Nanobody design against lumazine-binding protein

The target was lumazine-binding protein from Flavobacterium, possibly a single domain of it: MEQHEKIRNAVTEFIKAGDNSDTEKLSGILHPNFKNTQHGFFENKGVVIFDKQEYIALVAAKTFGGNPRTLEIVQLDHVGSIAMVKALLKSSKLSFTSFISLVMDENNEWTVIGNFPHITTVS

The starting nanobody, numbered sequentially along its chain: QVQLQESGGGLVQAGGSLRLSCAASGSTDNIIRMGWYRQAPGKEREFVAGIIVTGITSYADSVKGRFTISRDNAKNTVYLQMNSLKPEDTAVYYCAVYARSDDGEVLLYRAIPDYWGQGTQVTVSS

All structures and binding effects described here were computed from models of the complex, not measured.

The first mutant, R33W in CDR1, was predicted to strengthen binding. The arginine had rested against target F42 and formed a salt bridge with target E43, whereas tryptophan lay against both. Binder Y37 and Y98 gained hydrogen bonds to E43 as binder S58 lost its own, and binder I56 reached target F50. A broad ring probably suited this partly aromatic loop, with the tyrosines compensating for the lost charge pair. W33 was carried forward.

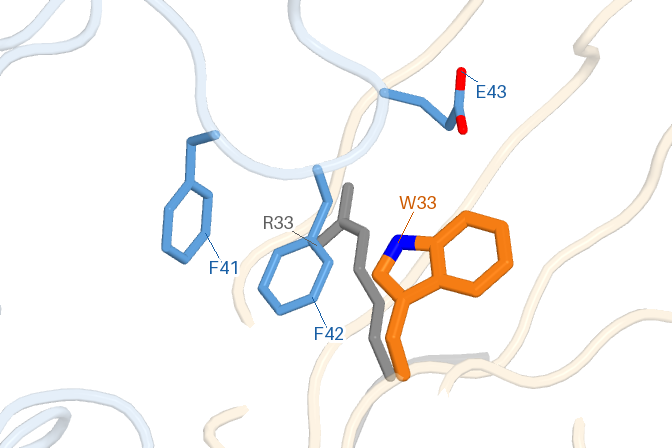
R33W beside target F41, F42 and E43, with the old side chain in gray, the new one in orange and target residues in blue. Here and below, any dashes link polar atoms that lie close in one sampled model; only those that persist from model to model count as bonds in the text.

Combining Y98G and L108P in CDR3 gave much lower predicted affinity, and the complex could not be modelled reliably. Y98 had touched target F42 and hydrogen-bonded to target E43, while L108 had sat among target F41, F42 and F64. Glycine removes a side chain and proline restricts the backbone, so either could have disrupted this region. Both were discarded.

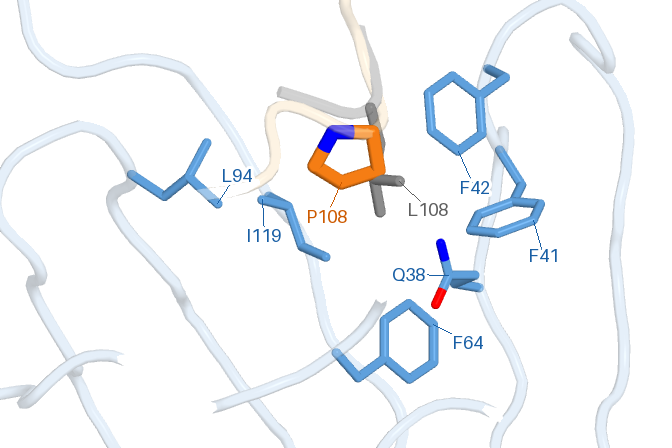
L108P with target F41, F42, F64 and nearby residues.

With I52T in CDR2 and Y109Q in CDR3, predicted affinity was higher. Threonine retained the contacts with target F41 and F42. Glutamine kept the hydrogen bond to the backbone of target H39 but gave up the tyrosine's contacts with target G40 and I119. Binder I56 picked up target F41, and binder D102 lost its salt bridge to target K93. These shifts did not clearly explain the gain or assign it to either replacement. Both joined the best design so far.

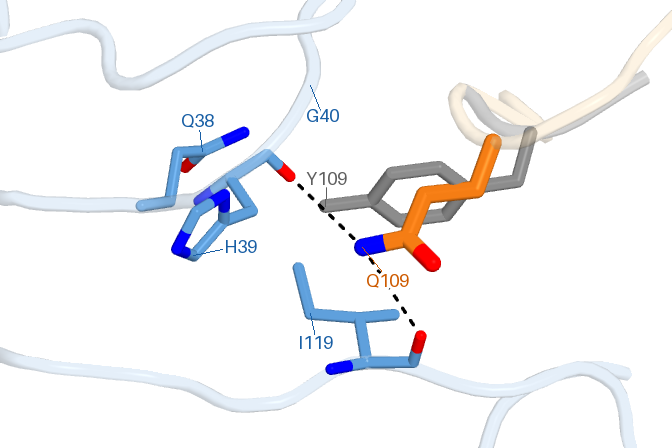
Y109Q near target Q38, H39, G40 and I119.

V106L in CDR3 was predicted to weaken binding. Valine had touched target F42, while leucine met target F64 instead. Its longer, differently branched side chain may have fitted the loop less well, so valine stayed.

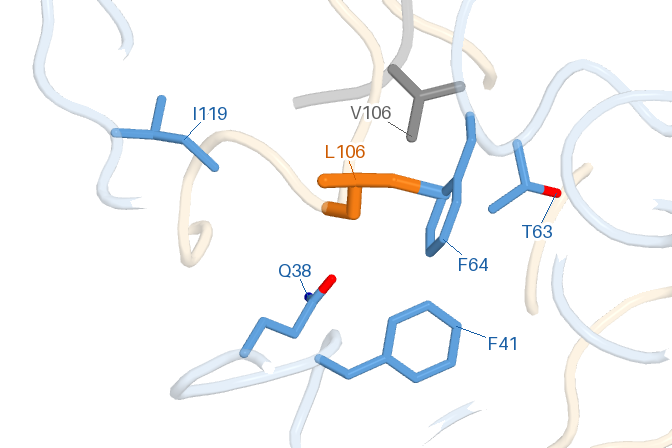
V106L near target F41, T63 and F64, with the old binder superimposed on the new pose.

A mutant carrying T54V in CDR2 with S101T and D103N in CDR3 raised predicted affinity. Valine kept the threonine's contacts with A57 and L58 on a target helix, a nonpolar patch that plausibly preferred a methyl group to a hydroxyl. Neither serine nor threonine at 101 contacted the target consistently. D103 had formed a hydrogen bond with target S92 and a salt bridge with target K93, whereas asparagine simply leaned on K93. The individual effects were not separated, and all three replacements were kept.

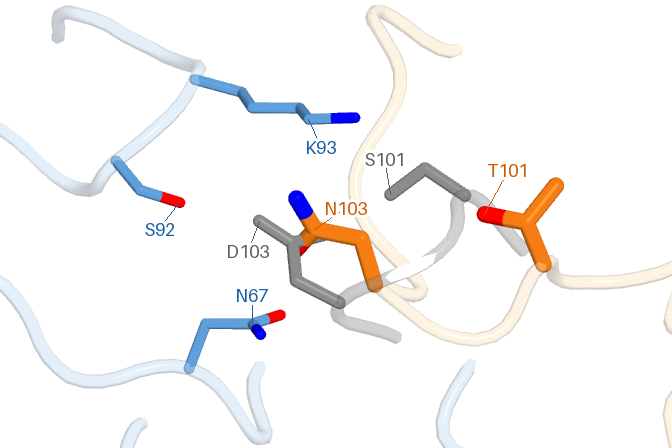
D103N and S101T with target N67, S92 and K93.

Predicted affinity fell sharply with I56P in CDR2 and L107F in CDR3. Proline retained target F50 but lost target L58. L107 had spanned target L94, I119, T120 and T121, of which phenylalanine reached only L94. The binder shifted, and its L108 lost a backbone hydrogen bond with target F42. Either a stiffened CDR2 or an ill-fitting ring could have been responsible, and neither was retained.

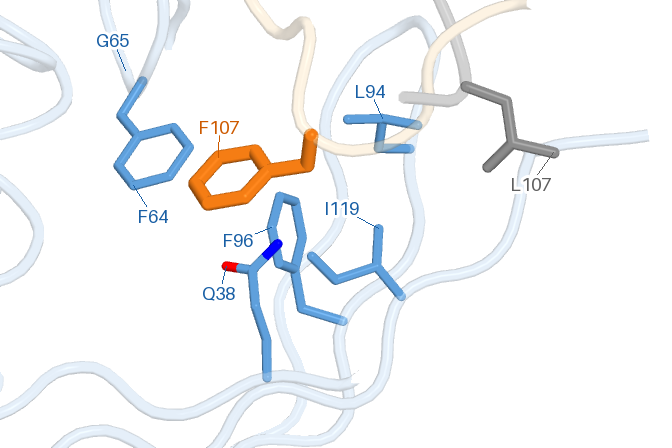
L107F near target F64, L94, F96 and I119, with the old binder overlaid on the new pose.

V53P and I56G in CDR2, together with N103R in CDR3, were also predicted to weaken binding greatly. Position 53 made only glancing contact before and after. Glycine gave up the hold of I56 on target F50 and L58, and arginine left target K93 to graze target N67 and S92. Binder L107 also lost target I119 and T121. Lost hydrophobic contact and a positive charge near K93 were both plausible causes. The mutant was dropped.

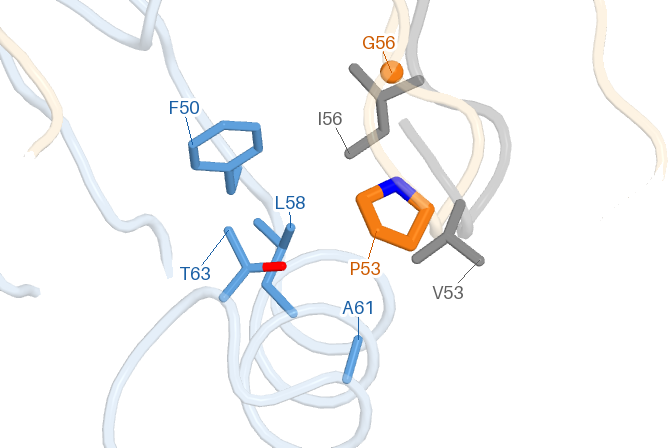
I56G and V53P with target F50, L58, A61 and T63.

R100Y alone, in CDR3, caused a large drop in predicted affinity. Arginine had hydrogen-bonded to the backbone of target K62 and G65, while tyrosine only rested against K62. Binder L107 also came away from target L94 and I119. Arginine's long reach and hydrogen-bond donors probably secured CDR3 to this target loop in a way the ring could not, so R100 remained.

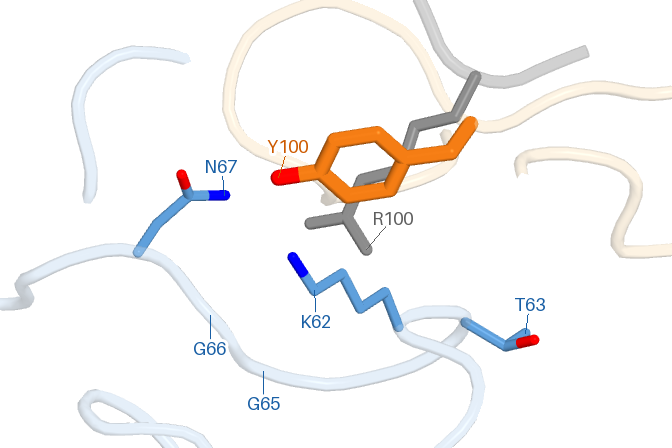
R100Y beside target K62, T63, G65, G66 and N67.

Predicted affinity was far lower for E105L, also in CDR3. Glutamate had fitted against target N67, K93 and L94 and hydrogen-bonded to target S91. Leucine kept only L94, the pose moved, and binder L108 lost its backbone bond to target F42. The carboxylate seemed to help position the loop, and E105 was retained.

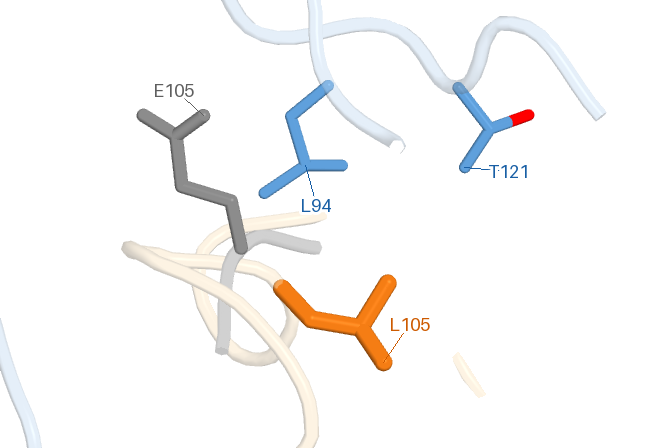
E105L with target L94 and T121, the old binder superimposed on the new pose.

The CDR3 pair Y98L and E105Y was predicted to weaken binding substantially. Leucine still touched target F42. Tyrosine at 105 lay against target F64, G65, R69, L94 and F96 and bonded to the G65 backbone, but abandoned target N67, S91 and K93. The new contacts apparently could not substitute for those of glutamate, although Y98L may have contributed. Neither was adopted.

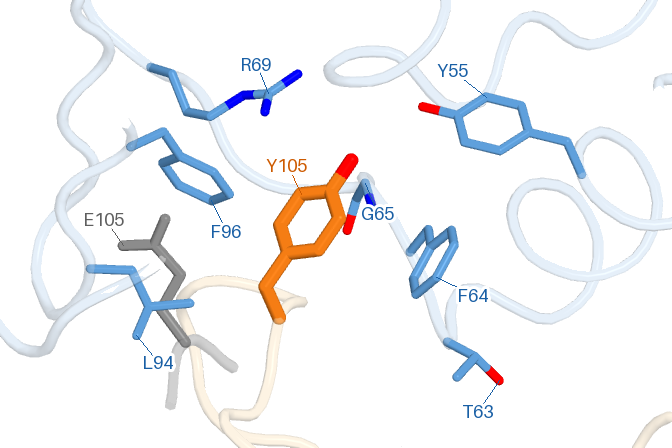
E105Y among target F64, G65, R69, L94 and F96, with the old binder overlaid on the new pose.

T52K with N103D lowered predicted affinity markedly. Lysine touched target F42 as well as F41, and aspartate traded target K93 for hydrogen bonds with target N67 and S92. The binder moved, separating its Y37 from target E43 and its V54 from target A57. A long, charged side chain may have been awkward beside the phenylalanines. The best design so far was unchanged.

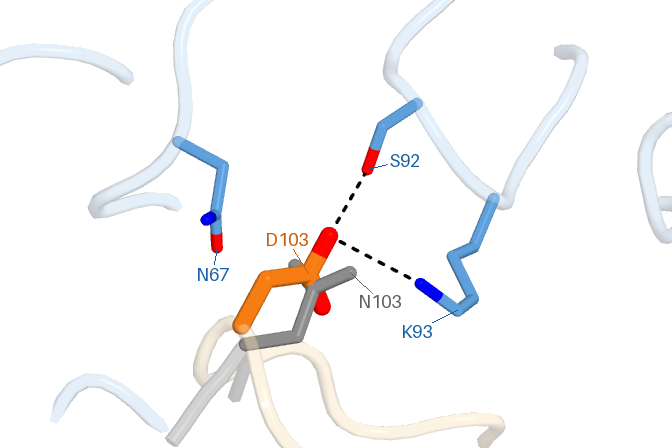
N103D, from the mutant also carrying T52K, near target N67, S92 and K93.

On its own, N103D left predicted affinity about the same, although aspartate restored the salt bridge with target K93. That charge pair therefore seemed to add little. The result pointed to T52K as the likelier problem in the previous mutant, and to T54V or S101T as the source of the earlier gain. N103 stayed.

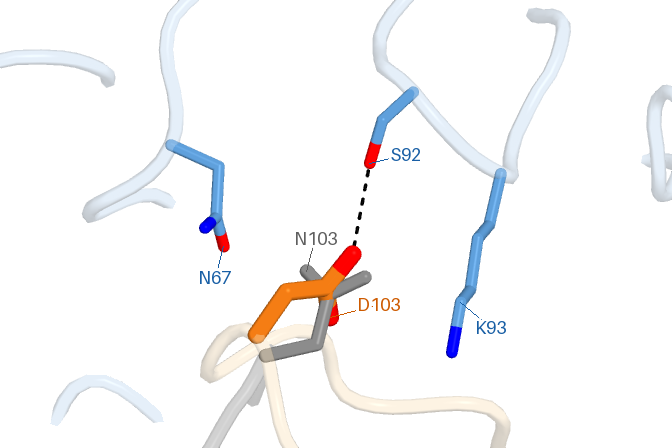
N103D with target N67, S92 and K93.

V106I made no appreciable difference to predicted binding. In this background, both valine and isoleucine merely brushed target L94, though binder E105 gained a hydrogen bond to target S92. Isoleucine shares valine's branching next to the backbone, which may explain why it was tolerated when leucine had not been. V106 was kept.

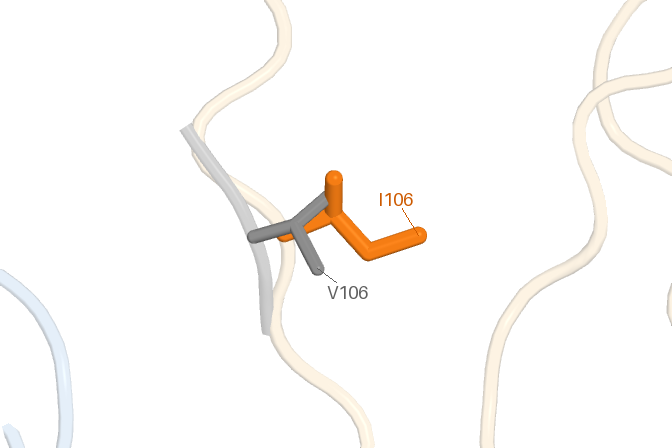
V106I, with no target residue close enough to be drawn.

Together, T52V, N103D and L107N were predicted to weaken binding. Valine still met target F41, and aspartate only grazed target K93. Asparagine at 107 touched target I119 and bonded to its backbone but lost target L94, T120 and T121. Reduced nonpolar coverage was a likely cause, though T52V could not be excluded. The mutant was set aside.

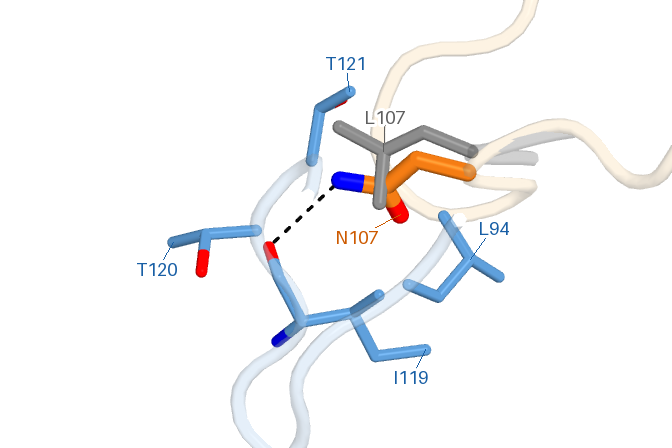
L107N beside target L94, I119, T120 and T121.

Predicted affinity was also lower with L107Q and L108E. Glutamine left the target strands covered by L107 and just reached target F42. L108 had nestled against target F41, F42, T63 and F64 while bonding backbone to backbone with F42, but glutamate made only faint contacts. Polar side chains probably suited this largely hydrophobic surface poorly, and both leucines stayed.

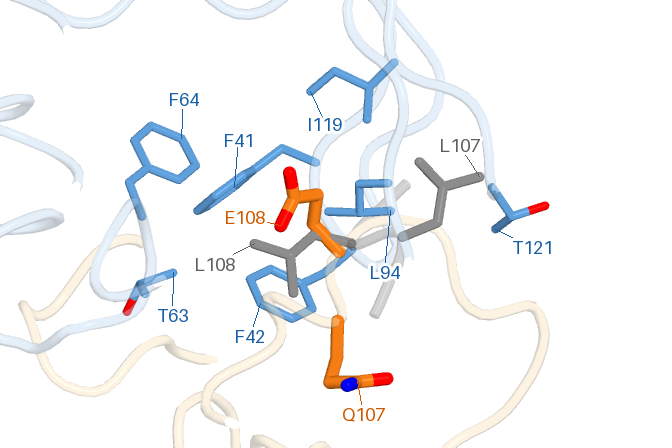
L108E and L107Q with target F41, F42, F64, L94 and I119.

I32Y in CDR1 combined with E105I was predicted to weaken binding severely. Position 32 moved from target F42 to target K62 and T63. Isoleucine at 105 lost the hydrogen bond to target S91 and only skimmed the surface. The pose shifted, and binder L107 lost target L94, I119 and T121. This resembled the E105L result, although the share of I32Y was unknown. Neither replacement was kept.

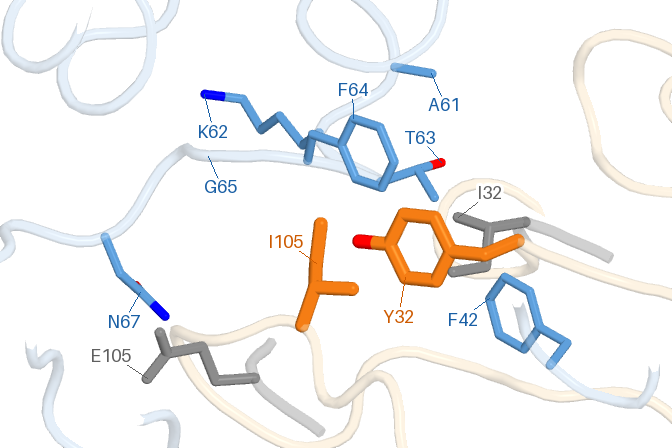
E105I and I32Y near target F42, K62, T63, F64 and N67.

The best design overall carried R33W, I52T, T54V, S101T, D103N and Y109Q. Its predicted affinity was much higher than that of the starting nanobody, with moderate confidence in the modelled interface.

Its sequence was: QVQLQESGGGLVQAGGSLRLSCAASGSTDNIIWMGWYRQAPGKEREFVAGITVVGITSYADSVKGRFTISRDNAKNTVYLQMNSLKPEDTAVYYCAVYARTDNGEVLLQRAIPDYWGQGTQVTVSS

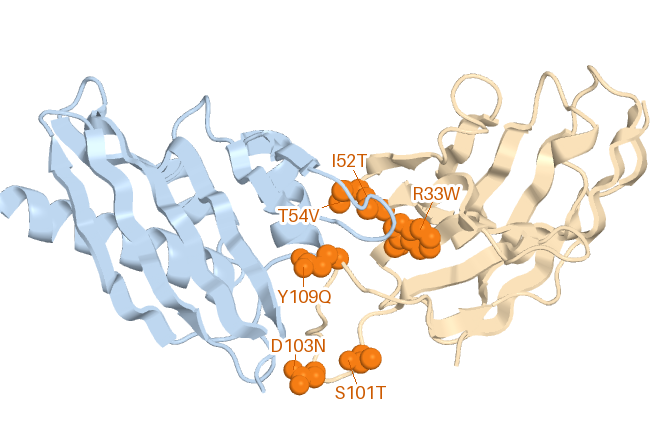
The final complex, with the target in pale blue, the binder in pale orange and side chains differing from the start as orange spheres.

The predictions favored nonpolar and aromatic cover for the target's F41 and F42, supplied by binder I32, W33, Y98 and L108, with binder Y37 hydrogen-bonding to target E43. They also favored aliphatic side chains at binder 54 and 56, against target F50, A57 and L58, and leucine at binder 107, across target L94 and I119 to T121. The clearest polar preferences were binder R100, reaching the backbone of target K62 and G65, and binder E105, bonding to target S91. Binder 103 accepted asparagine or aspartate, and 106 accepted valine or isoleucine. The changes to avoid were tyrosine at 100, leucine at 106 and nonpolar or aromatic residues at 105. On evidence from combined replacements only, the models also disfavored lysine at 52, polar residues at 107 and 108, a ring at 107, and glycine or proline in place of interface side chains.